The target was a thioesterase domain-containing protein from Campylobacterales, possibly a single domain of it.

Target sequence: MQIRVYYEDTDAGGVVYHANYLKFCERARSEILYAKGETLSIEGAQFVVKSLQANYHASAKLGDILDITTRVVAVNGASVDFEQNVYRQNTLLFILNVRVVLVNQQGRIVRISERIAQIFT

Starting minibinder sequence: MRVAVAAAQQRKDGTKTVYMNIFDEDEEEAREEQEEKMKEIREQNDPEVVEQFDKIAKEFAEAVLNN

This is the structural model for those sequences.
């Protein structure tokens, strides 16, 4: 997934806010569901973040074009693990390792069905 | 109600690392264990960067909990 950095993504110095990389990565994960013809509400449930580790190597700035890669590391009973990388051309800027869990409308963690698991396989 | 436990760390190679876990109300023991780990990580930062890194961790928690 490719995006451009706009003013709304940056501080007064034109540098991307640290937390905005999470928004870019979230959009990239959402595109996996959309590419399979799903919405973000799937079988009456939605994925939410359970944990993450983020590593910052370099900053993005206003006008940069960023490439976000998403790799499925594991699909477990109720969770999906991703590794997501953010590049400017060939320069690695940011790495996200994130675990998401499927929760129903009551906020309870539910199992990932075989159908949903195949979306990420 | 979900609670975020987060910390940020300056690594020796100059990279910054943020760790975060989200806990439900019924996960109190796991949350307390993680809070102790994050306190240890925060204490390892140089004093001159502690405030900046705490701010980064707070911004992460807000971004995740508001999604």
């Amino acid at each position: 997934m490719q995006i451009r950095v706009y003013y709304e993504d940056t501080d007064a110095g034109g540098v991307v806010y640290h937390a905005n990389y999470l928004k870019f990565c979230e959009r990239a994960r959402s595109e996996i569901l959309y590419a399979k013809g799903e919405t973000l509400s799937i079988e009456g449930a939605q994925f939410v973040v359970k944990s993450l580790q983020a590593n910052y190597h370099a900053s993005a700035k206003l006008g940069d074009i960023l490439d976000i890669t998403t790799r499925v590391v594991a699909v477990n009973g109720a969770s999906v693990d991703f590794e997501q990388n953010v590049y400017r051309q060939n320069t690695l800027l940011f790495i996200l390792n994130v675990r998401v869990v499927l929760v129903n409308q009551q906020g309870r963690i539910v199992r990932i069905s075989e159908r949903i698991a195949q979306i990420f396989t | 109600m979900r609670v975020a436990v987060a910390a940020a760390q300056q690594r020796k190679d100059g990279t910054k690392t943020v760790y975060m876990n989200i806990f439900d109300e019924d996960e109190e023991e796991a949350r307390e264990e993680q809070e102790e780990k994050m306190k240890e990580i925060r204490e390892q930062n140089d004093p001159e960067v502690v405030e900046q890194f705490d701010k980064i961790a707070k911004e992460f928690a807000e971004a995740v909990l508001n999604n």

Nothing was measured in a laboratory, and every structure and outcome below is a computational prediction.

The first trial made the binder replacements R11P+A63P, which, per the model, probably lowered affinity sharply. R11, in the binder's first strand, had grazed target Q53 and N55, and A63, in its second helix, had grazed target A19 and L22. The variant could not be placed on the target with confidence. Proline lacks a backbone NH and may have disrupted either element.

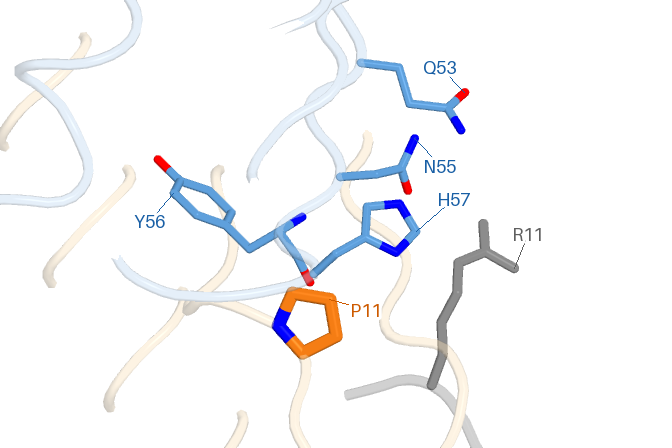
Binder replacement R11P, laid onto the earlier design's pose near target Q53, N55, Y56 and H57, with the old side chain gray, the new one orange and target residues blue. Each close-up shows one of several predicted models, with close polar atoms joined by dashes; the text follows the consensus of the predictions, so the two can differ.

On a quick pass, R2I+K16R seemed to hurt predicted binding. The binder's loop residue R2 gave up light contact with target V48 and V49. In its second strand, R16 kept lysine's hydrogen bonds to target H18 and the Y56 backbone but no longer packed against Y56. Either loss could have contributed.

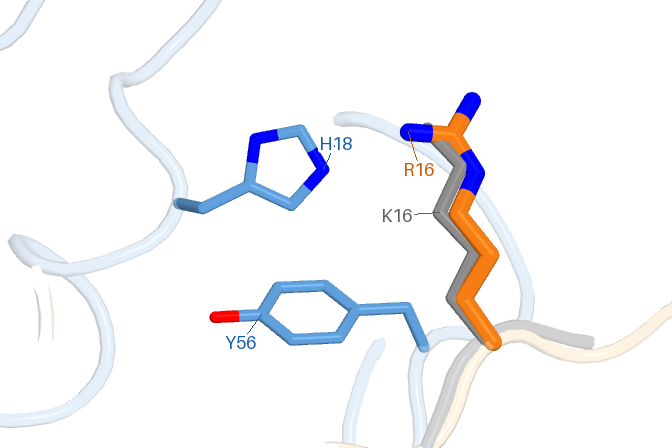
Binder replacement K16R with target H18 and Y56.

With K16L+F23T, the modelled complex seemed far more loosely bound. Leucine kept the contacts with target Y56 and lay against H18 in place of hydrogen bonding to it. Binder position 23, also in the second strand, only brushed target K50 before and after. These modest changes did not explain so large a drop.

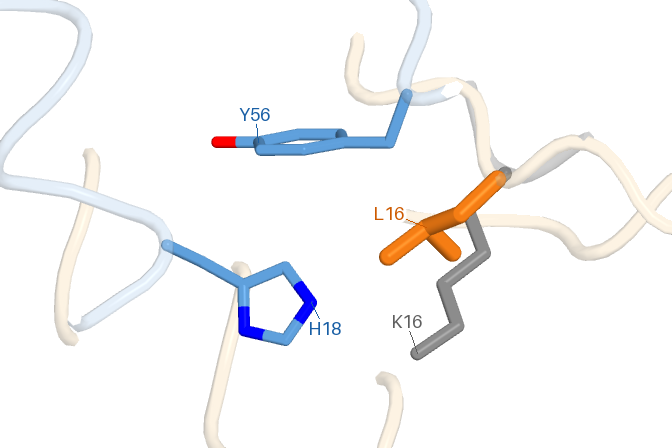
Binder replacement K16L with target H18 and Y56.

According to the model, T17L+V18I probably reduced affinity. Both lay in the binder's second strand. I18 kept the backbone bond to target A54 and added packing on Y56. L17 still rested on target Q53 but, having no hydroxyl, lost the hydrogen bond to N55, a possible cost beside these polar residues.

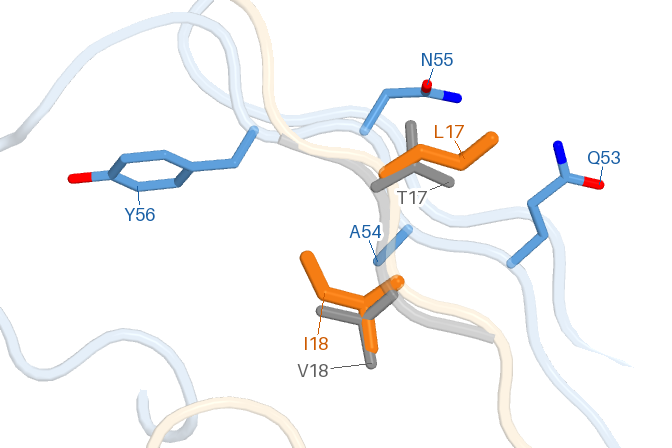
Binder replacements V18I and T17L with target Q53, A54, N55 and Y56.

R2I+T17D appeared to hurt predicted binding severely. I2 again made no lasting contact. D17 hydrogen bonded to target Q53 and N55, while binder T15 and K16 gained bonds to N55 and V18 settled against Y56. The added contacts did not account for the result. Aspartate is a poorer strand former than threonine, which may have outweighed them.

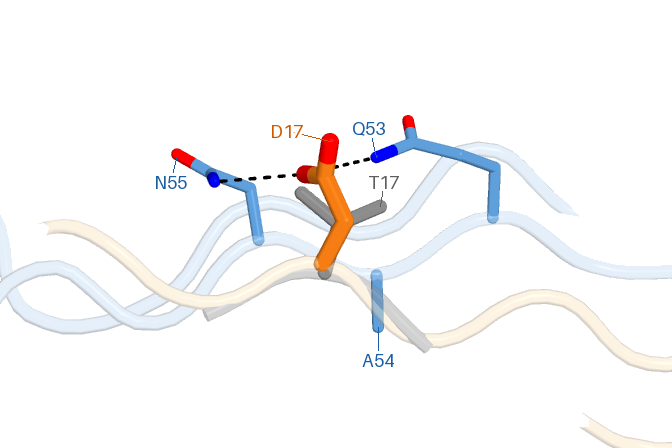
Binder replacement T17D with target Q53, A54 and N55.

With K16E+E27W, the complex was predicted to be more loosely bound. E16 preserved lysine's contacts despite the reversed charge. The binder's loop residue E27 had formed a salt bridge with target K50. Tryptophan instead lay against target V48, K50, V101, V103 and I109 and hydrogen bonded to the G107 backbone, while binder E29 took over the salt bridge. The contacts offered no clear cause for the decline.

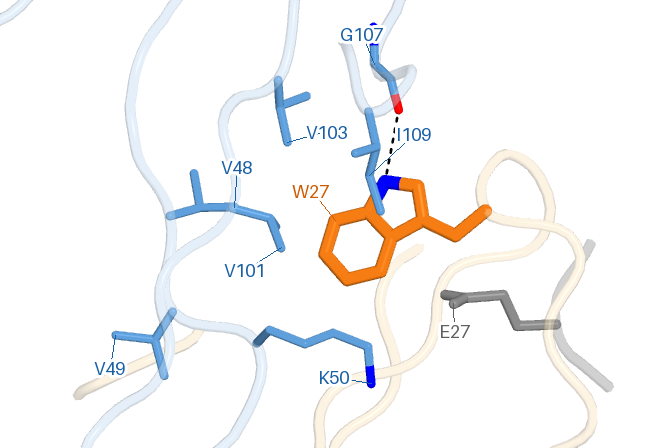
Binder replacement E27W, with the old binder laid onto the new pose, beside target V48, V49, K50, V101, V103, G107 and I109.

Per the model, R2M+V18A probably cut affinity substantially. M2 lost arginine's light touch on target V48 and V49, and A18 retained the backbone bond to target A54. Alanine has less bulk and strand preference than valine, so the binder strand may have been less well supported, although the two replacements were not separated.

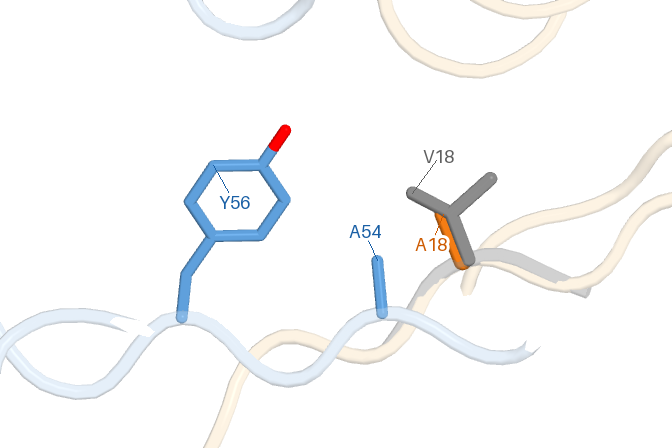
Binder replacement V18A with target A54 and Y56.

A quick pass on Q34S+N67Q suggested that it helped predicted binding. Position 34, in the binder's first helix, had no persistent target contact in either form. At the C terminus, the longer glutamine just reached target L22 and E26, which asparagine had not, and binder I22 gained packing on target V49. The extra reach may have helped, though S34 could have acted through the fold. This variant became the baseline.

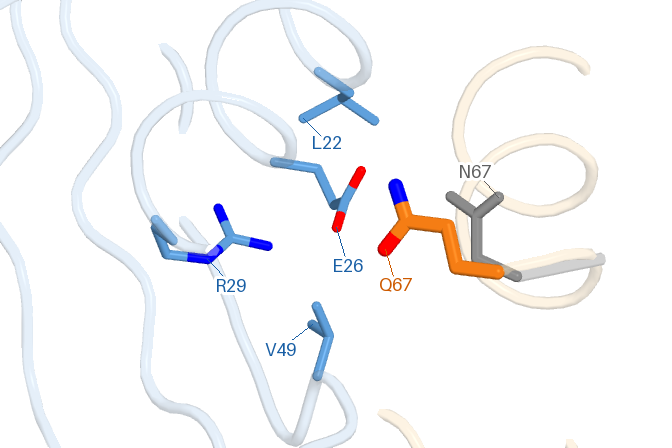
Binder replacement N67Q with target L22, E26, R29 and V49.

With R11Q+Y19K, the modelled complex seemed about as tightly bound as the baseline, which was retained. Q11 gave up arginine's marginal contacts, and binder I22 slipped off target V49. In the second strand, K19 packed on target Q53 as tyrosine had, suggesting that a long aliphatic stem could stand in for the ring.

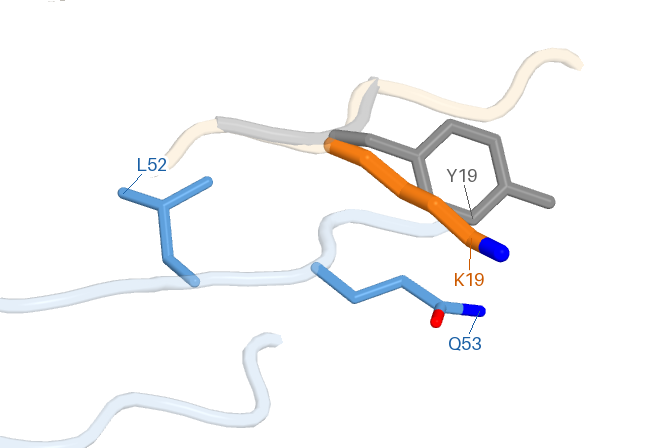
Binder replacement Y19K with target L52 and Q53.

The model indicated that R2N+A63R probably lowered affinity. N2 made no stable contact, whereas R63 packed on L22 and K23 of the target helix. Placing a positive charge beside K23 may have been unfavorable, but the loss of binder R2 was an equally possible cause.

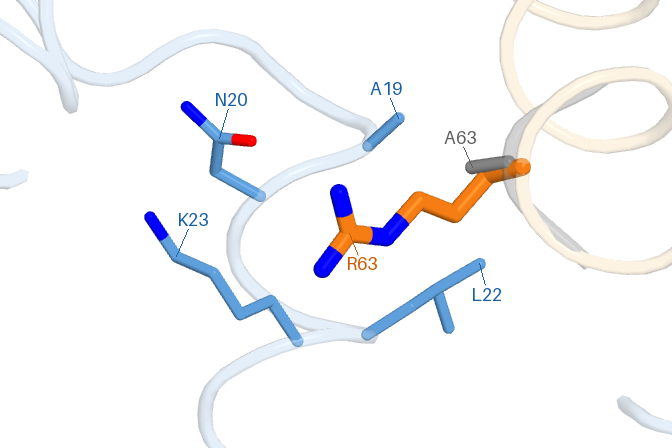
Binder replacement A63R with target A19, N20, L22 and K23.

Y19S+I22F seemed to hurt predicted binding badly. The short S19 only skimmed target L52 and Q53. F22, further along the same strand, kept isoleucine's hydrogen bonds to target K50 and packed on V49 and K50. Elsewhere, binder T15 lost target Y56 and binder F60 lost target L52. Thinner cover over Q53, or a bulky ring shifting the strand, might have been responsible.

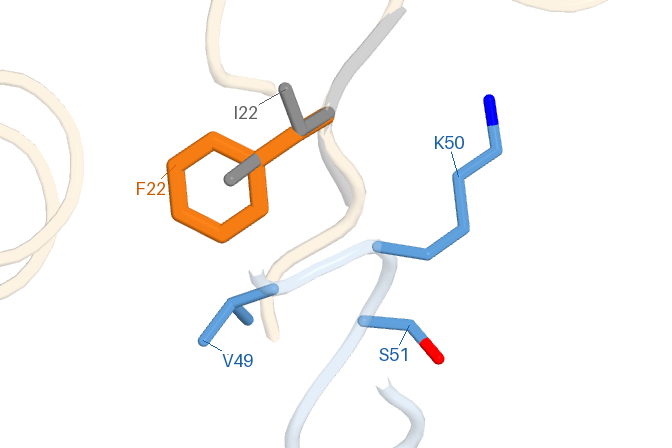
Binder replacement I22F with target V49, K50 and S51.

With E27P+V64L, the complex appeared far more loosely bound in the prediction, and no reliable pose emerged. Proline removed the carboxylate that had paired with target K50 and would have constrained the binder loop. V64, in the second helix, had packed on target V49, where leucine might have fitted less well. Neither effect was isolated.

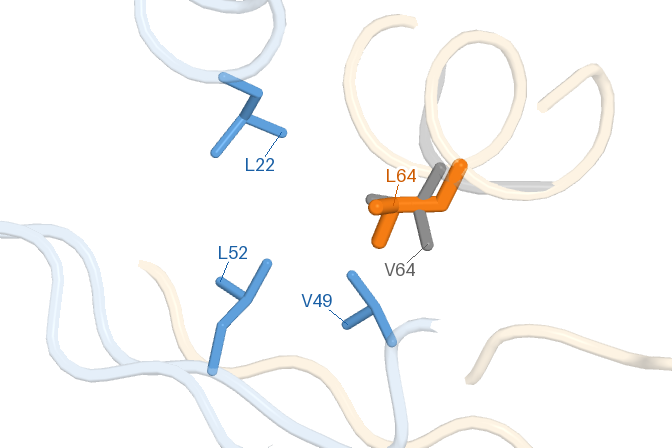
Binder replacement V64L with target L22, V49 and L52.

Per the model, R11H+I56T probably weakened affinity. H11 had no regular target contact. I56, in the binder's second helix, had packed on target H18, which the smaller, more polar threonine scarcely reached, and binder T15 again lost target Y56. Since R11Q had been tolerated in another pairing, reduced nonpolar contact at position 56 was the likelier cause.

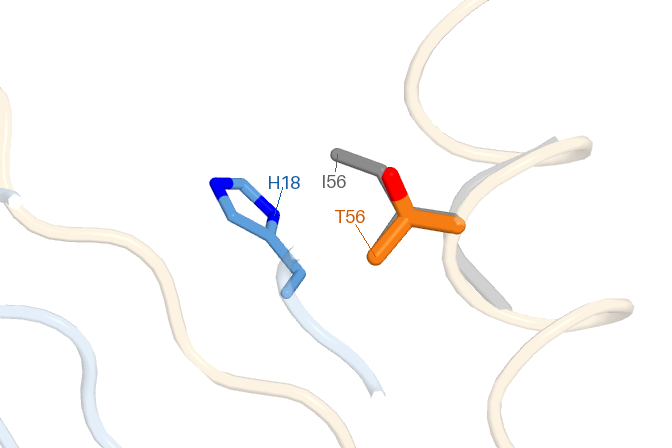
Binder replacement I56T with target H18.

On a quick pass, M20I+A63V seemed to improve predicted binding. I20 kept methionine's backbone bond and packing with target L52, and its β-branched side chain may have steadied the second strand. V63 packed on target A19, L22 and K23, apparently filling space that alanine had left open without adding charge. Binder F60 exchanged target L52 for F94, and binder I22 lost contact with target V49. Both replacements entered the baseline.

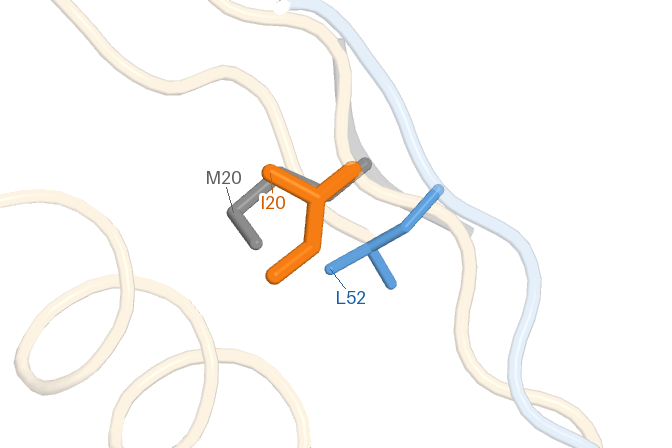
Binder replacement M20I with target L52.

With K16M+F60A, the modelled complex seemed more tightly bound. M16 kept the backbone bond and packing with target Y56 but lost the hydrogen bond to H18. F60, in the binder's second helix, had packed on target H18, A19, L22, A54, Y56 and F94, whereas alanine merely grazed the first three. Binder V63 also lost target L22. However, binder E59 gained a hydrogen bond and packing with target Y17, and binder V18 met target Y56. Removing the ring may have let the helix settle differently, although M16 could also have contributed. The pair was carried forward.

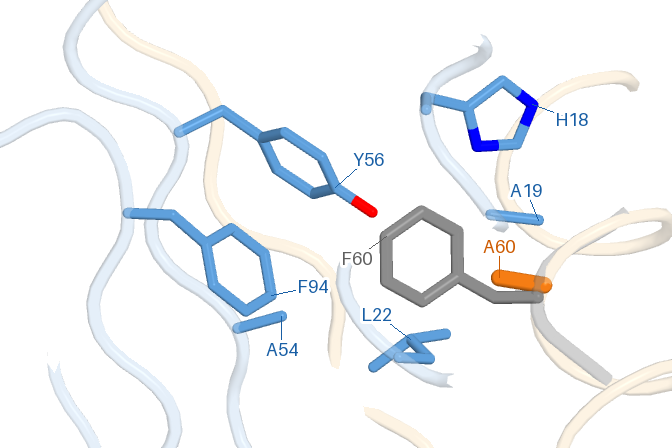
Binder replacement F60A with target H18, A19, L22, A54, Y56 and F94.

According to the model, I22D+F23N probably lowered affinity greatly. In the baseline, binder I22 packed on target V49 and hydrogen bonded through its backbone to K50, which binder F23 lightly touched. The variant had no dependable pose. Two polar residues with low strand preference may have undone the pairing at this end of the strand.

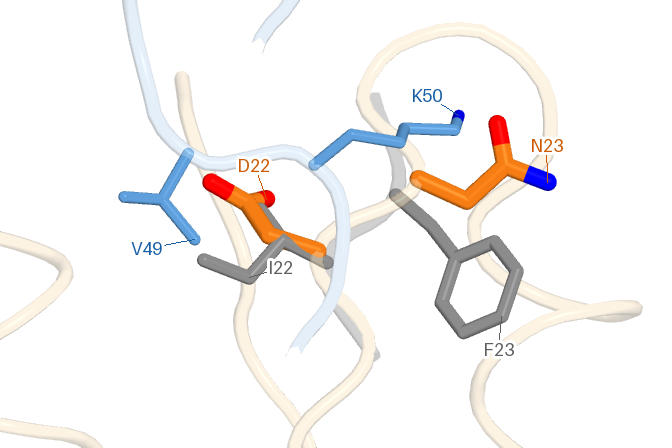
Binder replacements I22D and F23N with target V49 and K50.

I22V+N66A seemed roughly neutral for predicted binding and was not adopted. V22 kept the backbone bonds and packed on target K50 in place of V49, consistent with a tolerance for small β-branched residues. Position 66, in the binder's second helix, stayed clear of the target. Binder V64 lost target L52, and binder Q67 lost hydrogen bonds to target R29 and V49, without evident net cost.

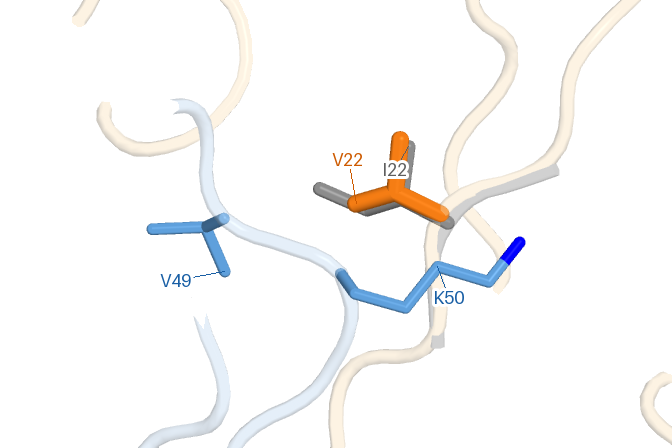
Binder replacement I22V with target V49 and K50.

The best design overall carried K16M+M20I+Q34S+F60A+A63V+N67Q. It was predicted to bind far better than the starting design, with a confidently modelled interface.

Final minibinder sequence: MRVAVAAAQQRKDGTMTVYINIFDEDEEEAREESEEKMKEIREQNDPEVVEQFDKIAKEAAEVVLNQ

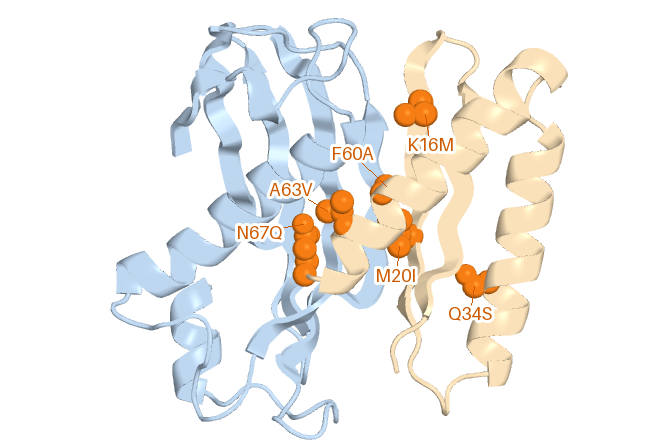
The whole final complex, with the target pale blue, the binder pale orange and side chains that differ from the start as orange spheres.

The predictions favored a binder strand paired along the target's strand edge, with binder positions 16, 18, 20 and 22 bonded to the backbones of target Y56, A54, L52 and K50, respectively. The preferred side chains there were nonpolar: methionine at 16, valine at 18, isoleucine at 20, and isoleucine or valine at 22. Between them, binder T17 hydrogen bonded to target N55, and tyrosine or lysine at 19 covered target Q53. Binder E27 supplied a salt bridge to target K50. Binder R2 met target V48 and V49, and every variant lacking it fared worse.

On the binder's second helix, the predictions favored isoleucine at 56 against target H18, glutamate at 59 bonded to target Y17 and H18, alanine at 60, valine at 63 against target A19 and K23, and valine at 64 against target V49 and L52. The terminal Q67 reached target L22, E26, R29 and V49.

Because replacements came in pairs, these preferences remained inferences. The predictions argued against proline in the binder's strands, helix or the loop at 27, against aspartate in the pairing strand, and against shrinking positions 18, 19 or 56 to alanine, serine or threonine, respectively. Extra contacts alone did not bring better predicted binding, as the variants with D17, W27 and R63 showed.